A nanobody against a bacterial disulfide isomerase

This site asks a binder to satisfy several kinds of chemistry at once. It presents strands bearing aromatic and aliphatic side chains, a loop rich in valine and isoleucine, and the start of a helix where a tyrosine lies between two cysteines. A partner has to cover the nonpolar surfaces without crowding them, while giving exposed backbone groups something to hydrogen bond with in place of water.

The target is a disulfide isomerase/thiol-disulfide oxidase from Gammaproteobacteria, possibly a single domain of it, and the binder is a nanobody (VHH). All structures and binding outcomes here are computer predictions, with nothing measured at the bench.

Target sequence: MWQKMEKASWILDGKKDAPVVLYVFADPFCPYCKQFWQQARPWVESGKVQLRTLLVGVIKPESPATAAAILAAKDPAKTWHDYEASAGKMKLEVPAFIPRRR

Starting nanobody: QVQLVESGGGLVQAGGSLRLSCAASGRLSSIYLDGWFRQAPGKEREFVAVVSSSNGRTDYAHSVKGRFTISRDNAKNTVYLQMNSLKPEDTAVYYCAVDGSGPDSPLGNYWGQGTQVTVSS

Co-folded model of the target and the binder:
Amino acid sequence: MWQKMEKASWILDGKKDAPVVLYVFADPFCPYCKQFWQQARPWVESGKVQLRTLLVGVIKPESPATAAAILAAKDPAKTWHDYEASAGKMKLEVPAFIPRRR
Amino acid sequence: QVQLVESGGGLVQAGGSLRLSCAASGRLSSIYLDGWFRQAPGKEREFVAVVSSSNGRTDYAHSVKGRFTISRDNAKNTVYLQMNSLKPEDTAVYYCAVDGSGPDSPLGNYWGQGTQVTVSS
Repeated sequence: MWQKMEKASWILDGKKDAPVVLYVFADPFCPYCKQFWQQARPWVESGKVQLRTLLVGVIKPESPATAAAILAAKDPAKTWHDYEASAGKMKLEVPAFIPRRR
Repeated sequence: QVQLVESGGGLVQAGGSLRLSCAASGRLSSIYLDGWFRQAPGKEREFVAVVSSSNGRTDYAHSVKGRFTISRDNAKNTVYLQMNSLKPEDTAVYYCAVDGSGPDSPLGNYWGQGTQVTVSS
């Protein structure tokens, strides 16, 4: 039984016990957010920094649906990581017409 | 060095209004996104409102839609959050944040130190 991370206010990037905590906000289509994410990798991967990413959806018409797809993923942290690592080229389901009721 | 400074917080009765302001205390050469976020005691920081400088688009957390309005005065490089019909659950520290370029970094995710809003019942 898993608690889905799409319920959290922010997405963890890094280790929960990393001593430096940075809140960041990002839109999936923000190029500066991608550059920041890339520059942070050495610090995050060394375990020194954790990023707490608050997703917003405003830059492009597709931003809200893209942010929602990341947050709705089974593992939002991994999905966000893979999306940013692909420079935003990773295919995501855009749920504007798809969210099925469960 | 760029700092964001929030102002306008305080104590207000339920049903009341406050207007928060966020001004840069340094020079930002480009601002792409302005946002307001909040953190109540014992809770995680959460999104409140965002505005895009490139297209003027806004978005709001569901809990504040219809009550809060984000706006930007480009001439003053200041972003505002008009908070109406305040409820006790709006009690939190409110942070402004920008994504932009400053003199010390072309890549900036800048955050203010926060301003306290307390809504009494």

Residues are numbered sequentially along each chain, without an antibody numbering scheme. In the starting model, the nanobody's framework supplies much of the interface: F37, E44, R45, F47 and W111 together meet target W10, Y23, V24, F25, L54 and V56. CDR2 lies along the target loop from V56 to P61, while CDR1 and CDR3 each reach both target F25 and the helix carrying target Y32. Both chains have a tyrosine at position 32. Each step mutates the running best, which at first is the starting nanobody.

1. S52→T, in CDR2, is expected to leave affinity about the same. The serine rests against target V58, and threonine, with one more methyl group, also reaches I59. Binder R57 gains a hydrogen bond to the backbone of target V58 and binder D59 comes against that valine, but binder N55 loses its bond to the backbone of target I59. The gains and the loss may cancel, and serine stays.

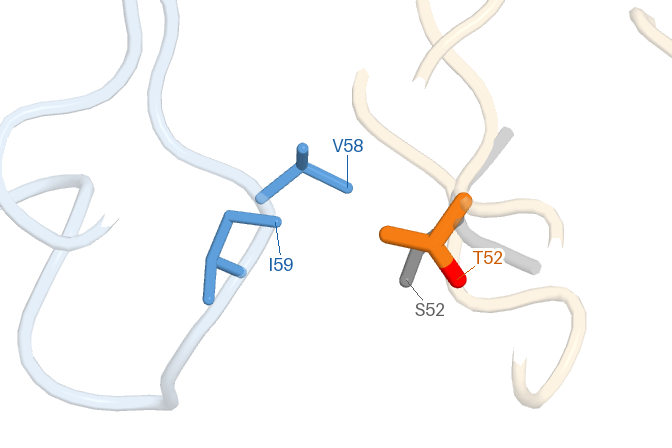
S52→T beside target V58 and I59, with the old side chain in gray, the new one in orange and target residues in blue. These views use one predicted model apiece and draw its polar contacts as dashes; the text goes by what most predictions agree on, which may be fewer bonds.

2. P103→G + P106→G, both in CDR3, makes no appreciable difference to predicted affinity. P103 has no lasting contact with the target and P106 only grazes target Y32; neither glycine engages it, and binder L107 slips away from target Q39. The two rings seem to contribute little in this setting, and the pair of mutations is not adopted.

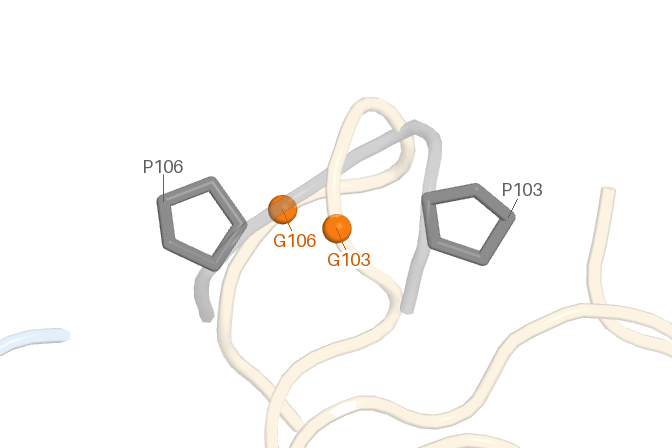
P103→G + P106→G, with the old binder laid onto the new pose and no target residue near enough to draw.

3. With G108→N, also in CDR3, expected affinity is essentially unchanged. The glycine makes no steady contact, whereas the asparagine brushes target Y32 and F36, and binder L107 again loses target Q39. This version of the loop apparently has room for a side chain here but draws no benefit from it. The starting design remains the running best.

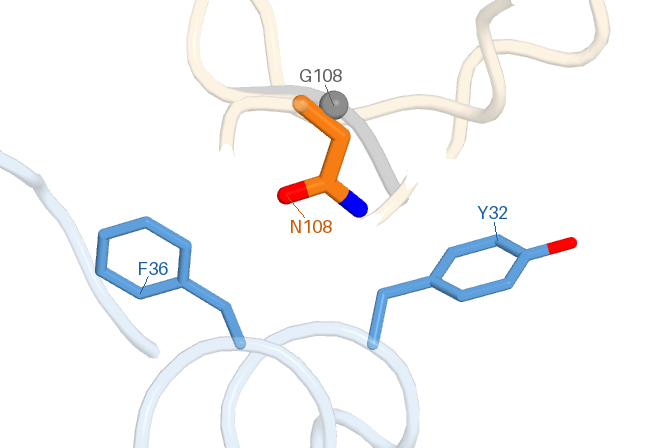
G108→N near target Y32 and F36.

4. S52→E is expected to reduce affinity. Like threonine, glutamate extends the contact from target V58 to I59, while binder L107 parts from target Q39. Since threonine reaches the same two residues without penalty, the likely cost is placing a longer, charged side chain against aliphatic groups that cannot replace the water around a carboxylate.

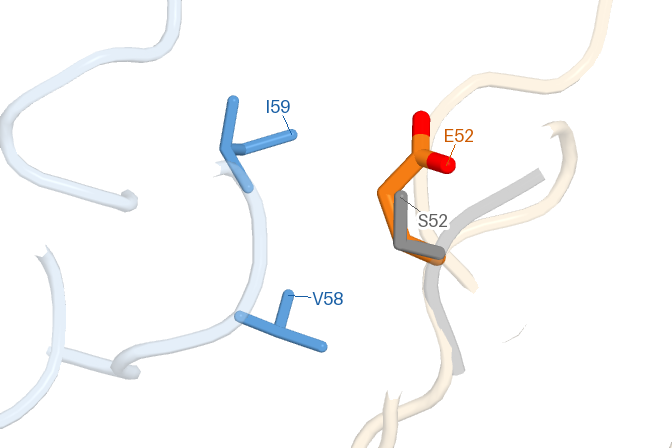
S52→E beside target V58 and I59.

5. V50→L, in CDR2, is expected to reduce affinity greatly. The valine sits against target V56 and V58, but with leucine the complex cannot be modelled reliably, so there are no new contacts to read. Both residues are hydrophobic, which suggests that size and shape are at issue: a short, β-branched side chain may fit where a longer one cannot.

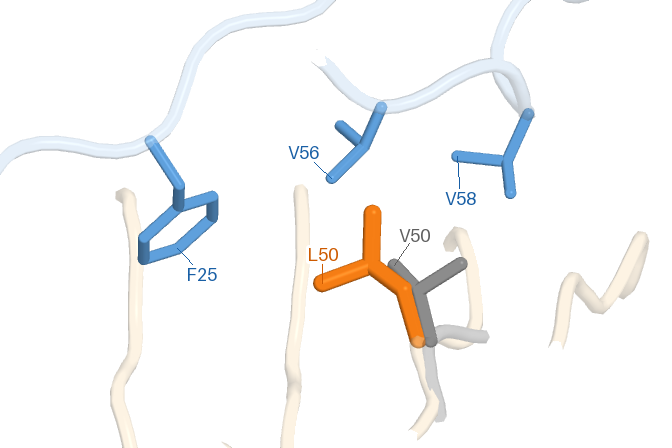
V50→L with target F25, V56 and V58.

6. For D59→P, at the far end of CDR2, a large reduction in affinity is expected. The aspartate only skims target G57, yet the mutant has no dependable binding pose. So light a contact hardly explains the result. Proline removes a backbone NH and restricts the chain's geometry, and may thereby distort the strand that supports CDR2.

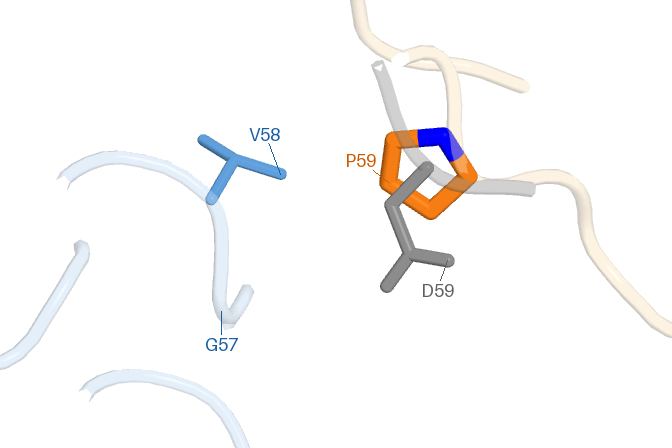
D59→P near target G57 and V58.

7. P106→G + L107→P, in CDR3, is expected to enhance affinity. Position 106 gives up its faint touch on target Y32. The new proline at 107 keeps the leucine's contacts with target Y32 and Q35 but not Q39, and binder S30 in CDR1 now meets target Y32 as well. Moving the proline along by one residue may reshape the loop to sit better on the helix, although neither mutation can be credited alone. Both are carried forward in the new running best.

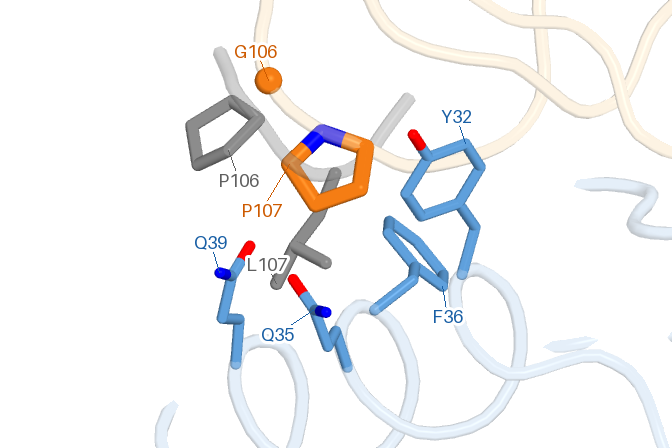
P106→G + L107→P along target Y32, Q35, F36 and Q39.

8. G108→N, now made next to P107, is expected to reduce affinity sharply. In this background the glycine lies lightly against target Y32 and F36, and asparagine retains only the touch on F36. CDR1 suffers too, as binder S30 leaves target Y32 and binder Y32 leaves target I59. The same mutation is neutral in step 3, so the altered loop has probably come to depend on glycine's small size or its unusual backbone angles.

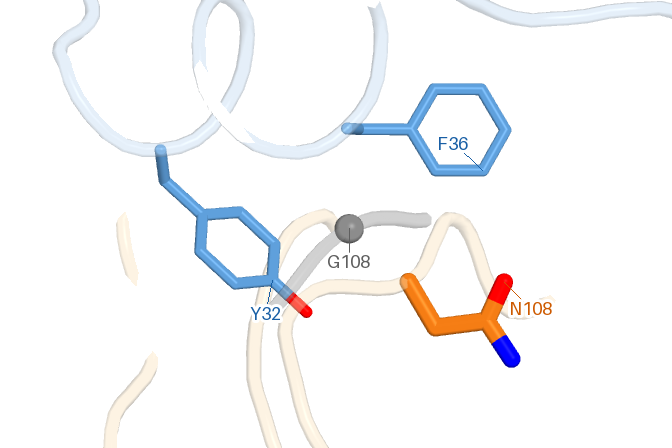
G108→N with target Y32 and F36.

9. Reduced affinity is expected from L33→H, in CDR1. Leucine lies against target F25 and I59; histidine keeps both and adds C30 and V58, and binder R57 also settles on target V58. However, binder S30 loses its packing and hydrogen bond with target Y32, and binder E44 loses a hydrogen bond to target Y23. A polar imidazole probably suits this greasy recess less well than leucine, even though it touches more residues.

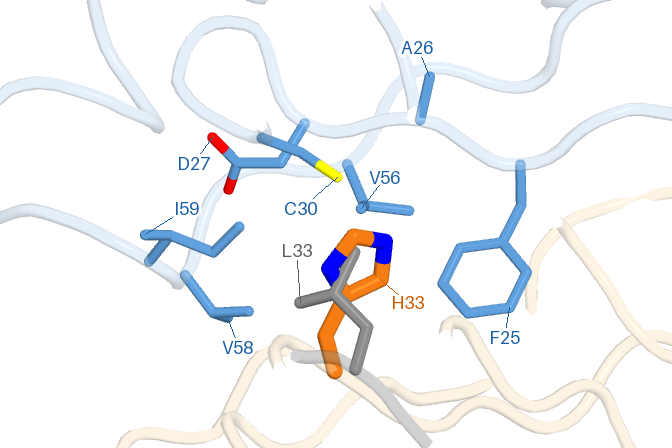
L33→H among target F25, C30, V58, I59 and their neighbours.

10. Y32→I, in the binder's CDR1, is expected to enhance affinity. The tyrosine contacts target C30, P31, Y32 and I59, and isoleucine keeps all but C30, while the hydrogen bond from binder E44 to target Y23 disappears. These losses do not account for a gain. One possibility is that a compact aliphatic group fits between the target's helix and loop more easily than a phenol ring. I32 joins G106 and P107 in the running best.

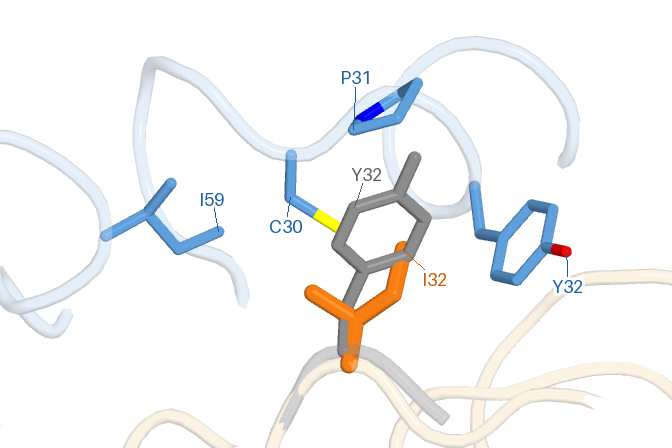
Binder Y32→I with target C30, P31, Y32 and I59.

11. S52→G + G108→D, spanning CDR2 and CDR3, is expected to reduce affinity markedly. Position 52 keeps only a trace of its contact with target V58. Aspartate at 108 grazes target F36 but no longer Y32, and binder I32 comes away from target P31 and I59. The resemblance to step 8 points toward position 108, though this pair alone cannot divide the blame.

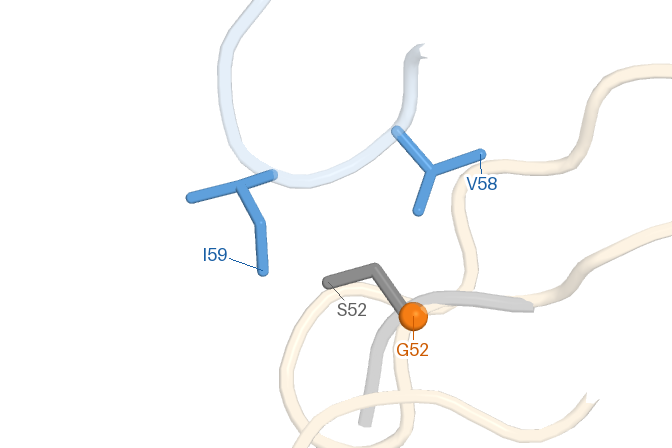
The S52→G mutation of this pair, with target V58 and I59.

12. D99→L + G108→N, both in CDR3, brings a steep reduction in expected affinity. D99 lies at the fringe of target F25, C30, Y32 and C33, whereas leucine presses on F25 alone. Position 108 again loses target Y32, and CDR1 loosens: S30 separates from target Y32, and I32 from target P31 and I59. Either mutation could be disturbing the way the two loops share the helix.

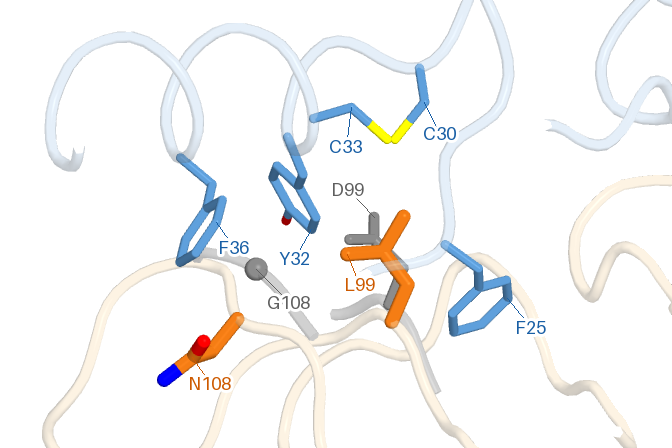
D99→L + G108→N with target F25, C30, Y32, C33 and F36.

13. V50→W is expected to reduce affinity severely. Valine's fit against target V56 and V58 gives way to a complex with no trustworthy pose. As both leucine and the much larger indole fail here, the simplest inference is that this position has little spare volume.

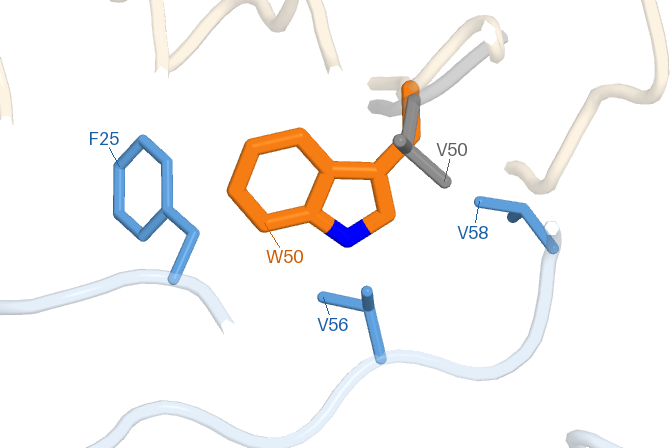
V50→W with target F25, V56 and V58.

14. With P103→G + G108→N, affinity is expected to be much reduced. Position 103 has no steady target contact before or after. The asparagine touches only target F36, where glycine also reaches Y32, and binder I32 loses target P31. Because G108→N is damaging by itself in step 8, and P103→G belongs to a neutral pair in step 2, the asparagine is the likelier cause.

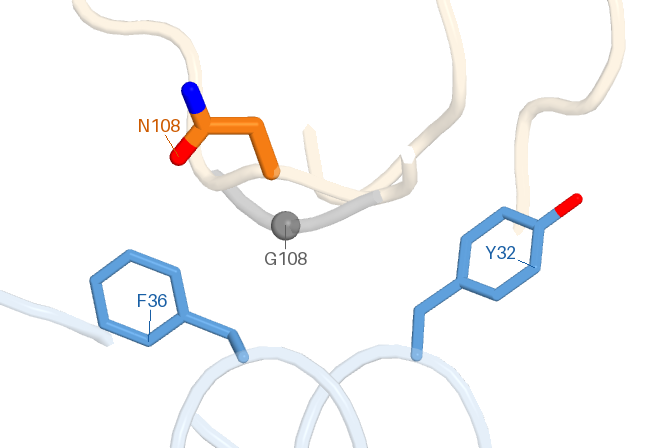
The G108→N mutation of this pair, with target Y32 and F36.

15. D99→L on its own is expected to reduce affinity greatly. Leucine turns the aspartate's glancing contacts with target F25, C30, Y32 and C33 into firm ones, but binder S30 no longer rests on target Y32, nor binder I32 on target P31. The added nonpolar bulk may wedge CDR1 away, or the carboxylate may help to hold the binder's loops in shape. Closer packing at one residue need not improve the interface as a whole.

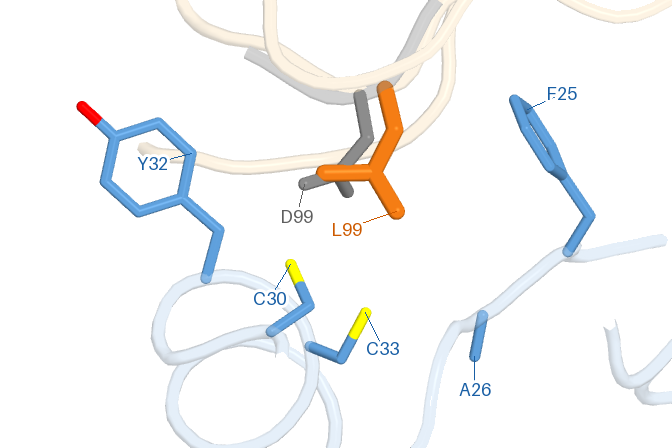
D99→L among target F25, A26, C30, Y32 and C33.

16. P107→A leaves expected affinity about level. Alanine meets target Y32 and Q35 just as proline does, and binder E44 regains its hydrogen bond to target Y23. The ring therefore seems dispensable, and the benefit in step 7 may owe more to a smaller residue at 107, to glycine at 106, or to both. The running best keeps P107.

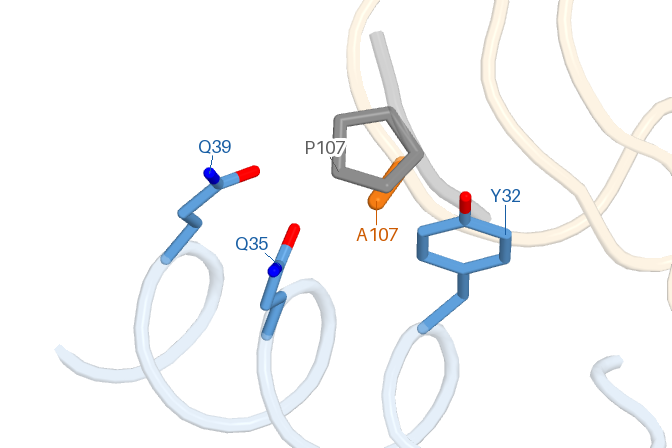
P107→A beside target Y32, Q35 and Q39.

17. G35→L + D99→H, in CDR1 and CDR3 respectively, is expected to reduce affinity by a wide margin. Both original residues lightly touch target F25, with D99 also bordering C30, Y32 and C33, and the double mutant cannot be placed on the target with any confidence. Two larger side chains may fill the space that receives the target's phenyl ring, but their separate effects are unknown.

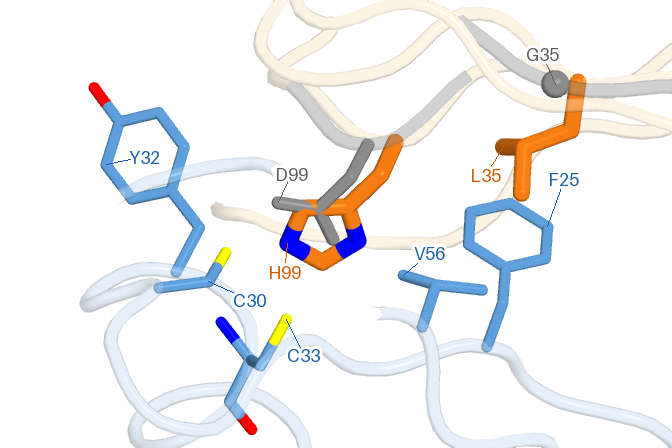
G35→L + D99→H with target F25, C30, Y32, C33 and V56.

18. S52→G alone is expected to have little effect on affinity. The contact with target V58 fades to a light touch, and binder E44 recovers its hydrogen bond to target Y23. Serine is retained, but its side chain appears to matter little, which strengthens the case that G108→D drives the loss in step 11.

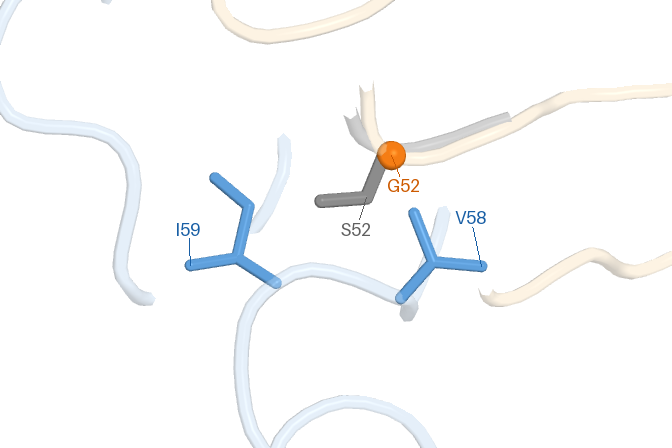
S52→G beside target V58 and I59.

19. S52→Y + P107→A is expected to reduce affinity strongly. Tyrosine still contacts target V58, and alanine still contacts target Y32 and Q35, but the binder shifts on the target and its N55 loses the hydrogen bond to the backbone of target I59. Since P107→A is neutral alone, the bulky ring at 52 is probably what displaces it.

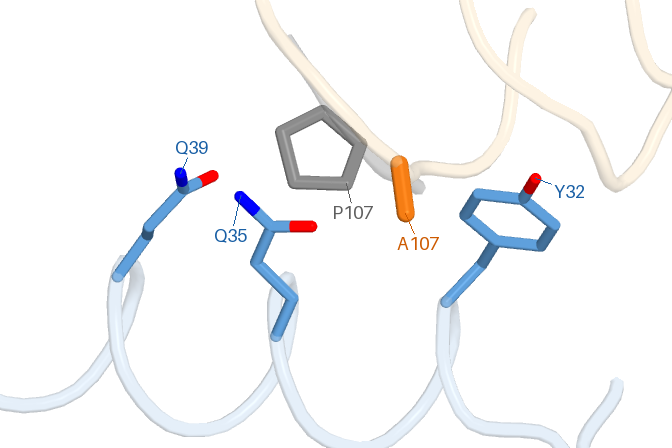
The P107→A mutation of this pair, with target Y32, Q35 and Q39.

The best design overall is the one reached in step 10, carrying Y32→I + P106→G + L107→P. Together these mutations are expected to enhance affinity greatly over the starting nanobody, although the modelled interface is only moderately confident.

Final nanobody: QVQLVESGGGLVQAGGSLRLSCAASGRLSSIILDGWFRQAPGKEREFVAVVSSSNGRTDYAHSVKGRFTISRDNAKNTVYLQMNSLKPEDTAVYYCAVDGSGPDSGPGNYWGQGTQVTVSS

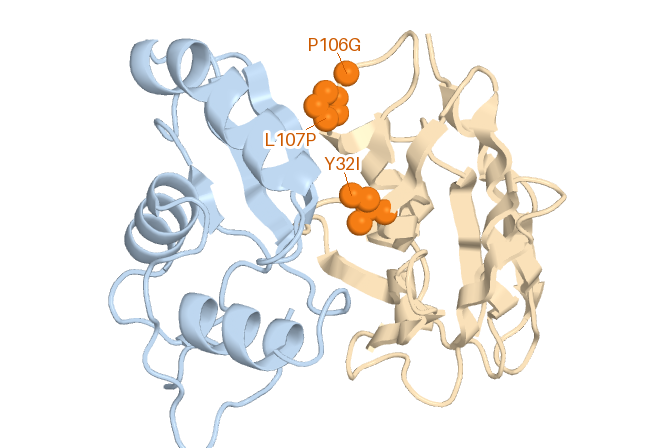
The whole final complex, with the target in pale blue, the binder in pale orange and the side chains changed by Y32→I + P106→G + L107→P as orange spheres.

The predictions favor a binder that surrounds target F25 with a largely nonpolar surface, here made of L33, F37, A97 and W111, and that hydrogen bonds to the backbone of the same strand through N109 and W111. Leucine is preferred to histidine at 33. Along the target loop, binder F47 and V50 cover V56, with V50 also meeting V58, while binder N55 and R57 bond to the backbone of target I59 and V58. Of these positions only 33 and 50 are varied, so the importance of the others rests on the modelled contacts.

At the helix, the predictions favor enclosing target Y32 with compact side chains: serines at binder 30 and 101, isoleucine at 32, and proline or alanine at 107, flanked by glycines at 106 and 108. Binder position 52 accepts small, uncharged residues, whether serine, threonine or glycine.

What the predictions mostly disfavor is added bulk. The changes to avoid are larger residues in place of V50, glutamate and probably tyrosine at 52, leucine in place of D99, joint enlargement of 35 and 99, and proline at 59. Once CDR3 carries G106 and P107, position 108 is best left as glycine, even though the original loop tolerates asparagine there.